The target is bS6, a protein of the small ribosomal subunit, from Nitrospirota. The site is a face of its beta sheet and the adjoining loops, and the binder is a 117-residue nanobody.

Target sequence: MELYESLFIIRPTLSDEETTTLIEKMKGTVTKNGATLVRAENWGRKKLAYEIKRERKGTYVYFYFQGPGTTIADLERAYRLEDSIIKFLTVKLEQEPAPPRGAPVAAPAAQGATVGGVQ

Starting nanobody: EVQLVESGGGLVQPGRSLTLSCAASGFNFRFYRMGWYRQAPGKQRELVAAIDNERINYADSVKGRFTISRDNAKNSIYLQMNSLRPEDTALYYCAASHLFLFEGTFWGQGTQVTVSS

Structure prediction before any mutation:
Amino acid sequence: MELYESLFIIRPTLSDEETTTLIEKMKGTVTKNGATLVRAENWGRKKLAYEIKRERKGTYVYFYFQGPGTTIADLERAYRLEDSIIKFLTVKLEQEPAPPRGAPVAAPAAQGATVGGVQ
Amino acid sequence: EVQLVESGGGLVQPGRSLTLSCAASGFNFRFYRMGWYRQAPGKQRELVAAIDNERINYADSVKGRFTISRDNAKNSIYLQMNSLRPEDTALYYCAASHLFLFEGTFWGQGTQVTVSS
């Protein structure tokens, strides 16, 4: 069993209902192969660093899951079949992701940008 | 909150080595391009090395002498600097940019490297 993080970006033109339906479909793809979906987060519409498939914005969705390596093949195949998913990346982790951002430890960085959340 | 904390700078003689470290927090580390930049007095900040899902780029001036590496378990990047020269003297910054999202670049406060006799 391996640990994975996966992101995918959904076209901004989908309604909120359509977006939710698509996210639930992708969650189902993860779990149908015996993987455990530990986190699934919709970070909302975000501006893209560059144009992707004629879009300059998209809805950023994040999954963290544990499962067999075959889950990745199935999940990424499902991503490729969706015209509304314009980009995705899945990475294997060596250990659980660090605790969520916002844990107070050190002086803030000068940039102060926030990662995650809807904006 | 995004944080990038550099360490490992110092004063060294030419030909010696240093290792810089940057510890990152507050973001999904594996989805970011990480890099080292440097700025010498009176010069513009320039890229030294960058690492992006195991794709690595170096400035021509440091190829063969510097090695960037990434430890995803510790959310850290490193810069091994060998055969240091006086022209490597600069304030070295850790930087992070999202692979796909337009968020701007996050910068650390920098760590000074001085190469002098």
């Amino acid at each position: 069993m391996e640990l994975y993080e996966s992101l995918f970006i959904i076209r901004p033109t989908l309604s909120d209902e359509e977006t939710t339906t698509l996210i639930e479909k992708m969650k189902g793809t993860v779990t149908k192969n015996g993987a455990t979906l530990v986190r699934a987060e919709n970070w909302g519409r975000k501006k893209l660093a560059y144009e992707i498939k004629r879009e300059r914005k998209g809805t950023y969705v994040y999954f963290y899951f544990q499962g067999p390596g075959t889950t990745i093949a199935d999940l990424e195949r499902a991503y490729r079949l969706e015209d509304s998913i314009i980009k995705f990346l899945t990475v294997k982790l060596e250990q659980e992701p660090a605790p969520p951002r916002g844990a107070p430890v050190a002086a803030p960085a000068a940039q102060g940008a926030t990662v995650g959340g809807v904006q | 909150e995004v944080q990038l904390v550099e360490s490992g700078g110092g004063l060294v003689q030419p030909g010696r080595s240093l290792t810089l470290s940057c510890a990152a927090s507050g973001f999904n580390f594996r989805f970011y391009r990480m890099g080292w930049y440097r700025q010498a007095p009176g010069k513009q900040r320039e890229l030294v090395a960058a690492i992006d899902n195991e794709r690595i780029n170096y400035a021509d001036s440091v190829k063969g002498r510097f090695t960037i590496s990434r430890d995803n378990a510790k959310n850290s990047i490193y810069l091994q600097m060998n055969s240091l020269r006086p022209e490597d003297t600069a304030l070295y910054y850790c930087a992070a940019s999202h692979l796909f999202l337009f968020e701007g670049t996050f910068w650390g406060q920098g760590t000074q490297v001085t190469v002098s006799s």

All structures and binding outcomes here are computed, not measured. Residues are numbered sequentially along each chain, without an antibody numbering scheme. Each round tests a nanobody mutation against the reference, the best design so far.

Q: Round 1 changes Phe31 to Asn. In CDR1, Phe31 lies against target Glu5, Leu7, Tyr62, Leu89 and Val91. How does this change predicted affinity?

A: It probably lowers it, so the reference stays. The variant has no reliable pose. A small polar amide presumably cannot replace a ring on this largely nonpolar patch.

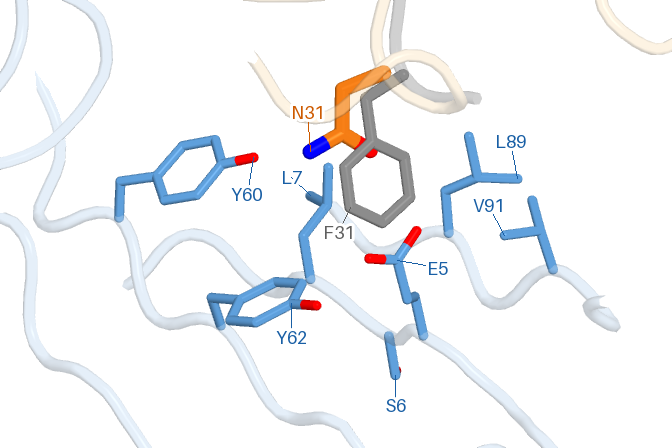
Phe31 (gray) to Asn (orange), overlaid on the reference pose, with target residues including Leu7, Tyr62 and Val91 in blue. The close-ups each come from a single predicted structure, whose polar contacts are dashed; a bond that most other predictions lack is treated as absent in the text.

Q: In CDR3, Leu99 only grazes target Tyr50 and Leu89. Does round 2, Leu99 to Ile, damage the interface?

A: Yes, predicted binding suffers, and leucine stays. The variant cannot be placed with confidence. Such faint contacts explain little, though branching nearer the backbone may disturb the loop.

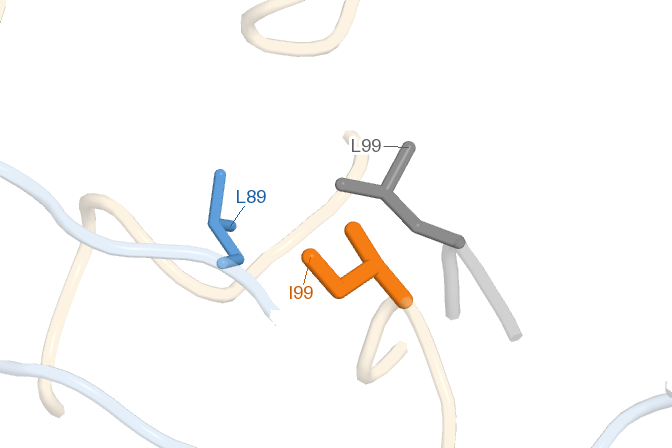
Leu99 to Ile, with target Leu89.

Q: Round 3 changes Phe106 to Asn, at a CDR3 position with no consistent target contact. Is it beneficial, detrimental or neutral?

A: Detrimental, by prediction, and it is dropped. No dependable pose emerges, and the contacts do not explain the loss. The ring may help support CDR3.

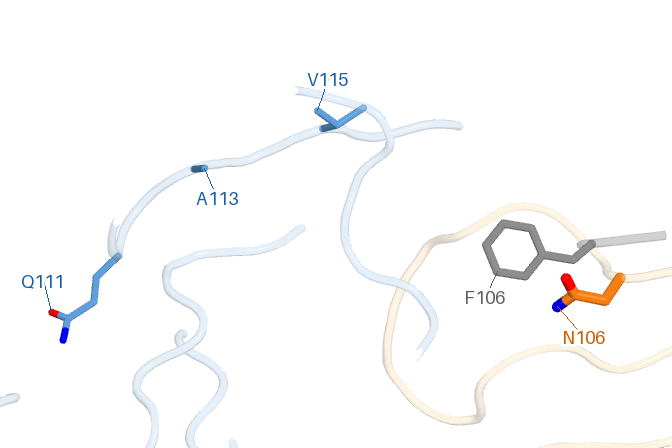
Phe106 to Asn, with target Gln111, Ala113 and Val115.

Q: In CDR3, Phe102 rests against target Lys47, and their backbones share a hydrogen bond. Is round 4, Phe102 to Asp, a gain-of-affinity mutation?

A: Yes, predicted affinity improves greatly, and Asp102 enters the reference. It keeps both interactions and adds a salt bridge to Lys47, the likely source of the gain. The pose also shifts, bringing nanobody framework residue Ala73 against target Glu94.

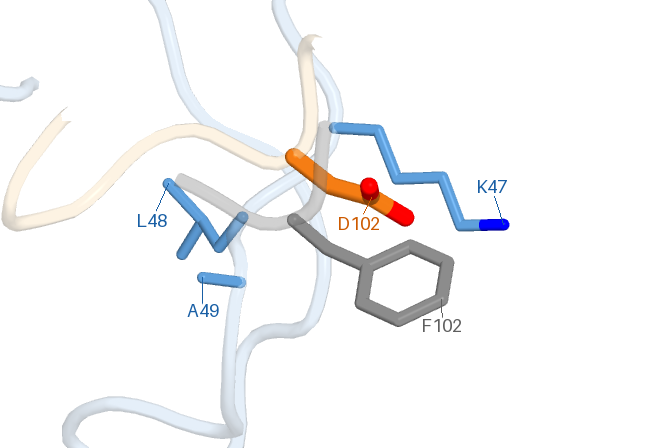
Phe102 to Asp, with target Lys47, Leu48 and Ala49.

Q: Round 5 changes His98 to Trp. This CDR3 histidine touches target Tyr60 and hydrogen-bonds to it. True or false: the variant would outperform the reference.

A: False, it is predicted to do far worse and is dropped. Its placement is uncertain. The larger indole probably cannot fit while preserving the hydrogen bond.

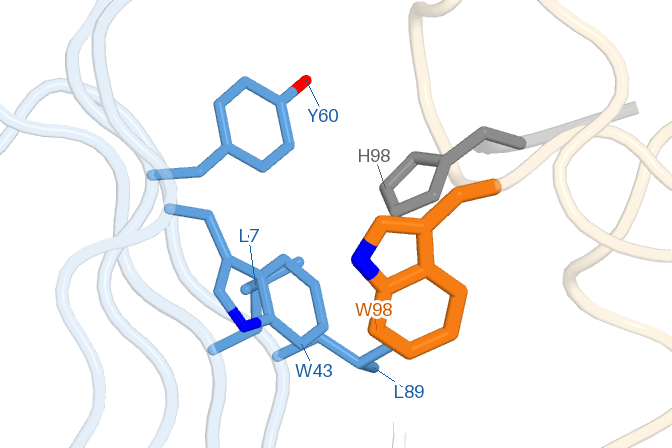
His98 to Trp, with target Leu7, Trp43, Tyr60 and Leu89.

Q: Round 6 changes Leu99 to Asn, where leucine brushes target Tyr50 and Leu89. What happens to affinity?

A: Predicted affinity falls sharply, and leucine stays. With no trustworthy pose, the cause is unclear, but a polar amide may remove nonpolar packing that shapes CDR3.

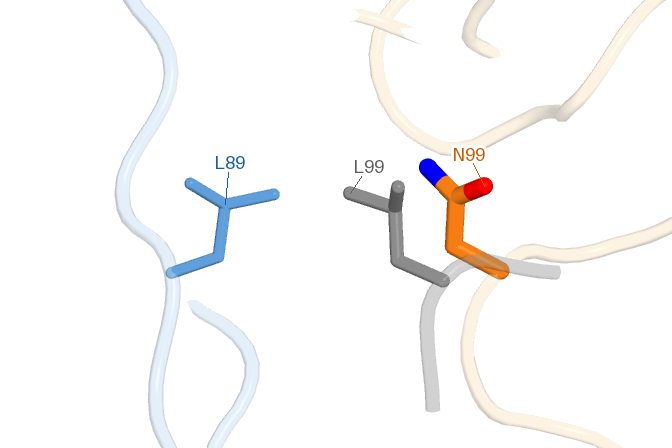
Leu99 to Asn, with target Leu89.

Q: In CDR3, Leu101 sits against target Lys46 and Tyr60. Does round 7, Leu101 to Met, harm the interface?

A: Yes, modelled binding suffers badly, and the reference stands. The variant finds no convincing pose. Methionine is also nonpolar, so its longer, more flexible, unbranched shape is the likelier problem.

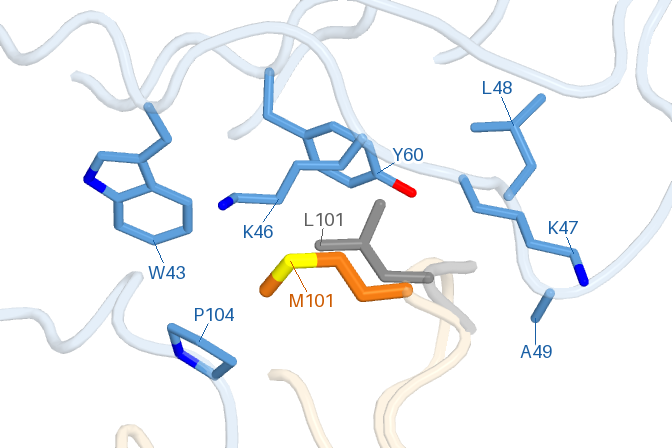
Leu101 to Met, with target residues including Trp43, Lys46 and Tyr60.

Q: Round 8 changes Leu101 to Ile, at the same contact with target Lys46 and Tyr60. Which label fits: beneficial, detrimental or neutral?

A: Beneficial, by prediction, and Ile101 joins Asp102 in the reference. It touches the same partners, while the pose shifts and nanobody Ala73 leaves target Glu94. The contacts alone do not explain the gain. A compact side chain branched next to the backbone may fit better or steady the loop.

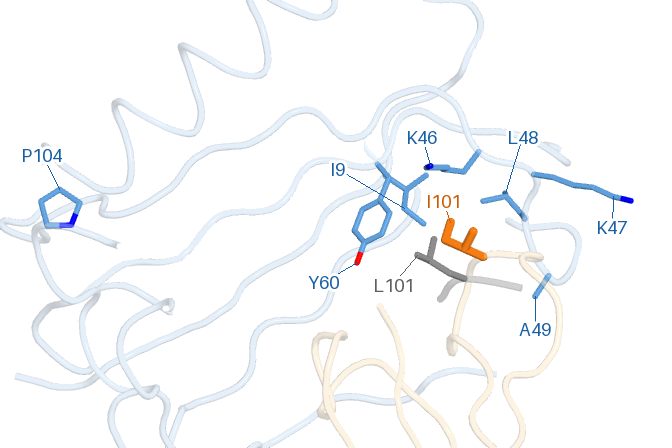
Leu101 to Ile, with target residues including Ile9, Lys46 and Tyr60.

Q: Nanobody Phe31 now covers target Glu5, Ser6, Leu7, Tyr62, Leu89 and Val91. Does round 9, Phe31 to Leu, gain affinity?

A: No, predicted affinity drops steeply, and phenylalanine stays. No reliable pose is found. Together with the asparagine result, this suggests that the patch needs a broad, flat ring as well as nonpolar character.

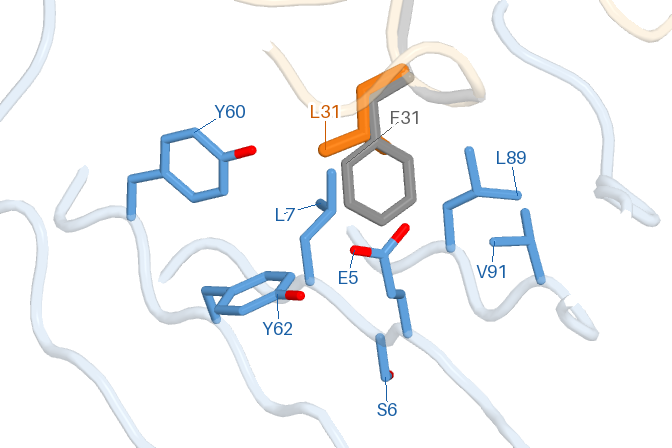
Phe31 to Leu, overlaid on the reference pose, with target residues including Leu7, Tyr62 and Leu89.

Q: Round 10 changes Asp102 to Tyr. The aspartate holds target Lys47 through packing, a backbone hydrogen bond and a salt bridge. True or false: the variant would bind better than the reference.

A: False, it is expected to bind far less well, and aspartate stays. The pose is uncertain. Tyrosine, like the original phenylalanine, has no negative charge to pair with the lysine, which probably accounts for the loss.

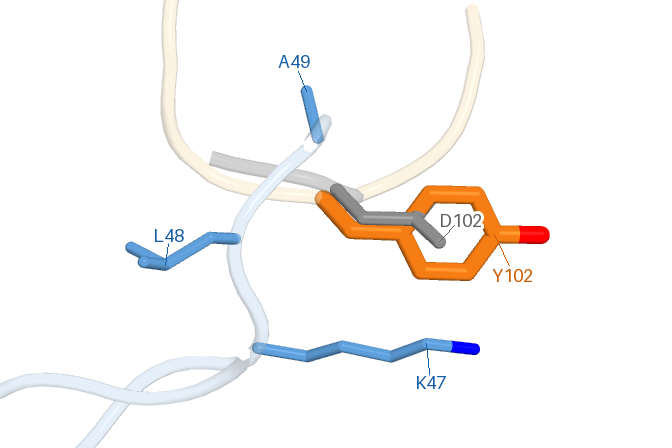
Asp102 to Tyr, overlaid on the reference pose, with target Lys47, Leu48 and Ala49.

Q: Nanobody Leu99 now skims target Ala49, Tyr50 and Leu89. How does round 11, Leu99 to Val, change affinity?

A: It lowers predicted affinity greatly and is dropped. Valine skims the same residues, but the pose shifts and neighbouring Phe100 loses its contact with target Tyr50. Since isoleucine and asparagine also lose, leucine may act indirectly by positioning the loop.

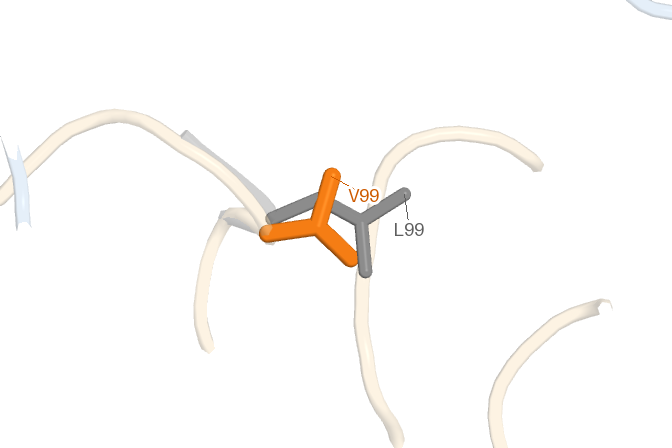
Leu99 to Val, with the reference overlaid on the new pose and no target residue near enough to draw.

Q: In CDR3, Phe100 nestles among target Leu7, Tyr50, Lys87 and Leu89, and its backbone hydrogen-bonds to that of target Ala49. Does round 12, Phe100 to Thr, damage the interface?

A: Yes, predicted binding suffers severely, and phenylalanine stays. The variant has no dependable placement. Threonine could still offer the backbone bond, but is probably too small and polar to fill the ring's space.

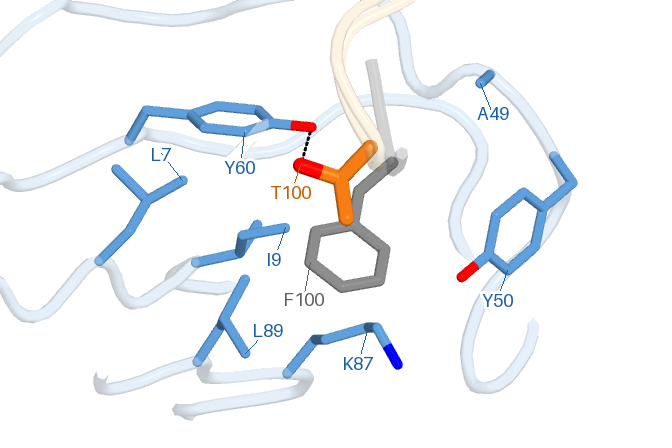
Phe100 to Thr, with target residues including Leu7, Tyr50, Lys87 and Leu89.

Q: Round 13 changes Glu54 to Ser in CDR2, where glutamate makes no lasting target contact. Is it beneficial, detrimental or neutral?

A: About neutral, by prediction, so the reference keeps Glu54. The pose shifts, but serine makes no lasting contact either, suggesting that neither side chain contributes much.

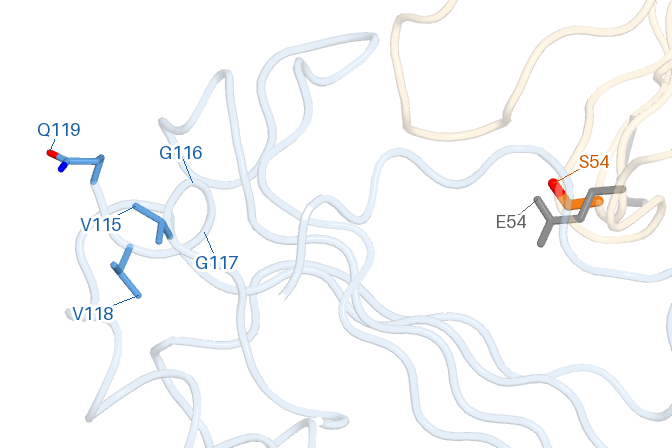
Glu54 to Ser, with target Val115 through Gln119.

Q: Round 14 changes Asp102 to Ile, replacing the salt-bridge partner of target Lys47. Is this a gain-of-affinity mutation?

A: No, computed affinity is much reduced, and aspartate stays. No clear pose results. Aliphatic and aromatic side chains both trail aspartate here, which points to charge as the useful feature.

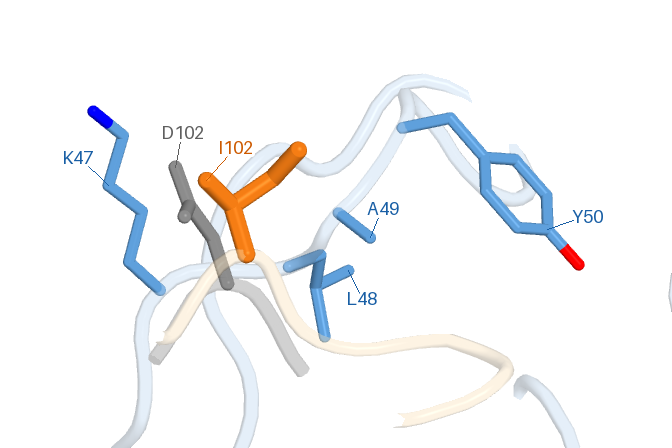
Asp102 to Ile, overlaid on the reference pose, with target Lys47 through Tyr50.

Q: Round 15 changes Phe31 to Tyr, where the ring covers the patch around target Leu7, Tyr62 and Val91. True or false: the variant would outperform the reference.

A: False, it is predicted to fall far short and is dropped. Its pose is unreliable. The ring survives, so the added hydroxyl may be crowded or buried without a hydrogen-bond partner.

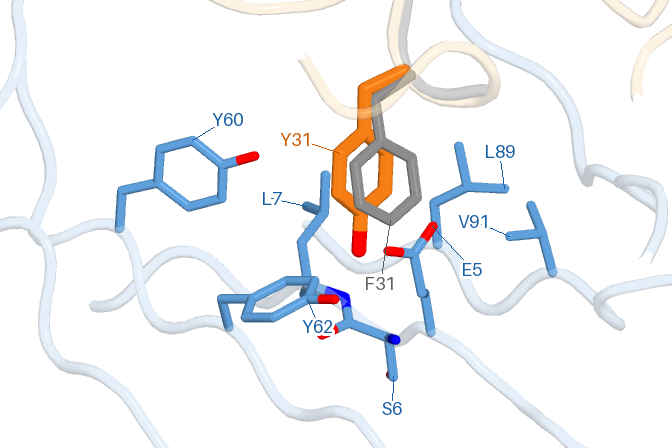
Phe31 to Tyr, overlaid on the reference pose, with target residues including Glu5, Ser6, Leu7 and Tyr62.

Q: In CDR3, Glu103 has no persistent target contact. How does round 16, Glu103 to Phe, change affinity?

A: It raises predicted affinity, and Phe103 joins Ile101 and Asp102 in the reference. The ring meets target Trp43, Lys46 and Tyr60 on the sheet, and Ala103 and Pro104 in the target's tail. The pose shifts: nanobody Glu1 reaches target Ala107, while nanobody Val2 touches target Pro104 and shares a backbone hydrogen bond with target Val105. The ring plausibly fills a nonpolar space between sheet and tail, helping the tail settle against the nanobody.

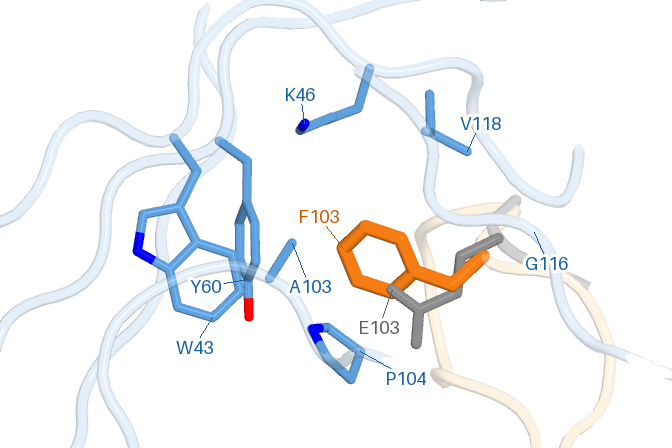
Glu103 to Phe, with the reference overlaid on the new pose and target residues including Trp43, Lys46, Tyr60 and Pro104.

Q: In CDR1, Asn28 touches target Glu5 and hydrogen-bonds to it. Does round 17, Asn28 to Arg, harm the interface?

A: Yes, predicted binding suffers, and asparagine stays. Arginine lies against target Glu5, Trp43, Tyr62 and Pro99, forms a salt bridge with target Glu41, and hydrogen-bonds to the target backbone at Pro100 and Gly102. Nanobody Arg30 also gains a salt bridge with target Glu96. However, the hydrogen bond to Glu5 is gone, and the new positive charge sits near target Arg39. These costs may outweigh the added contacts.

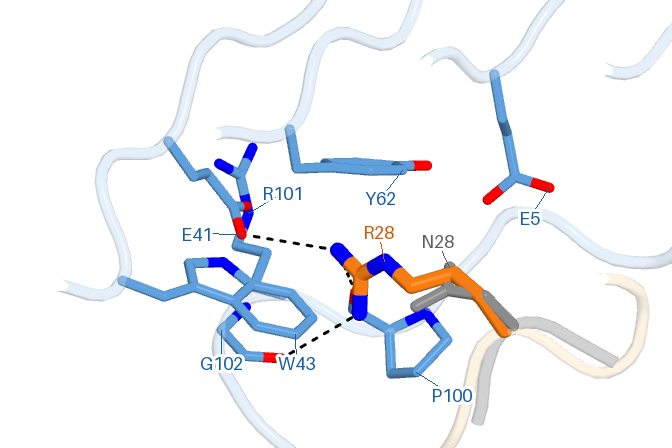
Asn28 to Arg, with target residues including Glu5, Glu41, Trp43 and Tyr62.

Q: Round 18 changes Tyr32 to Lys in CDR1, where tyrosine lightly brushes target Pro104. Is it beneficial, detrimental or neutral?

A: Strongly detrimental, by prediction, and tyrosine stays. The variant cannot be placed reliably. So light a contact does not explain the loss, though the ring may brace the nanobody's own loops.

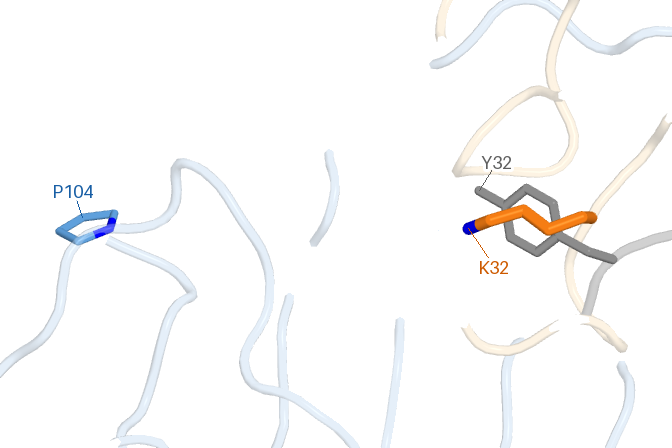
Tyr32 to Lys, with target Pro104.

The best design overall comes from round 16 and carries Leu101 to Ile, Phe102 to Asp and Glu103 to Phe. It is predicted to bind far better than the start, with a confidently modelled interface.

Final nanobody: EVQLVESGGGLVQPGRSLTLSCAASGFNFRFYRMGWYRQAPGKQRELVAAIDNERINYADSVKGRFTISRDNAKNSIYLQMNSLRPEDTALYYCAASHLFIDFGTFWGQGTQVTVSS

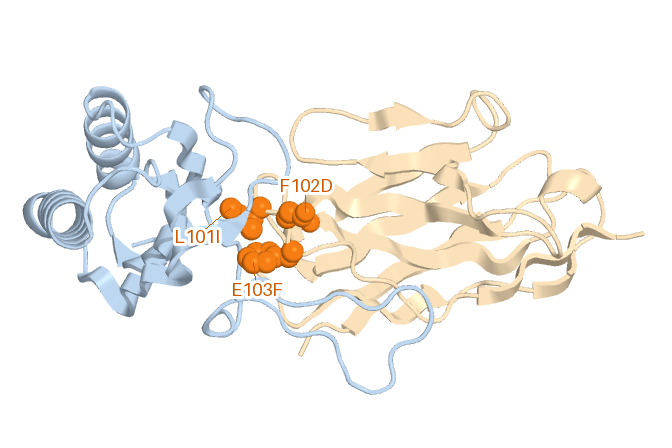
The final complex, with the target in pale blue, the nanobody in pale orange and side chains that differ from the start as orange spheres.

Against this target, the predictions favor closely fitted nonpolar side chains on the sheet, supported by specific polar contacts. Nanobody Phe31 covers the patch around target Leu7, Tyr62 and Val91, Phe100 lies among target Leu7, Ile9, Tyr50, Lys87 and Leu89, and Phe103 links the sheet around target Trp43 and Tyr60 to the tail. Position 101 does best with compact, branched isoleucine, and position 102 with a negative charge facing target Lys47. Nanobody His98 and Asn28 supply hydrogen bonds to target Tyr60 and Glu5, respectively.

The predictions also favor keeping nanobody Leu99, Tyr32 and Phe106, although they have little target contact in the rounds that test them. They disfavor shrinking the rings at positions 31 and 100, adding a hydroxyl at 31, enlarging 98, using methionine at 101, removing the charge at 102, and placing arginine at 28 near target Arg39. Neither a chemically similar replacement nor a longer list of contacts ensures a better predicted fit.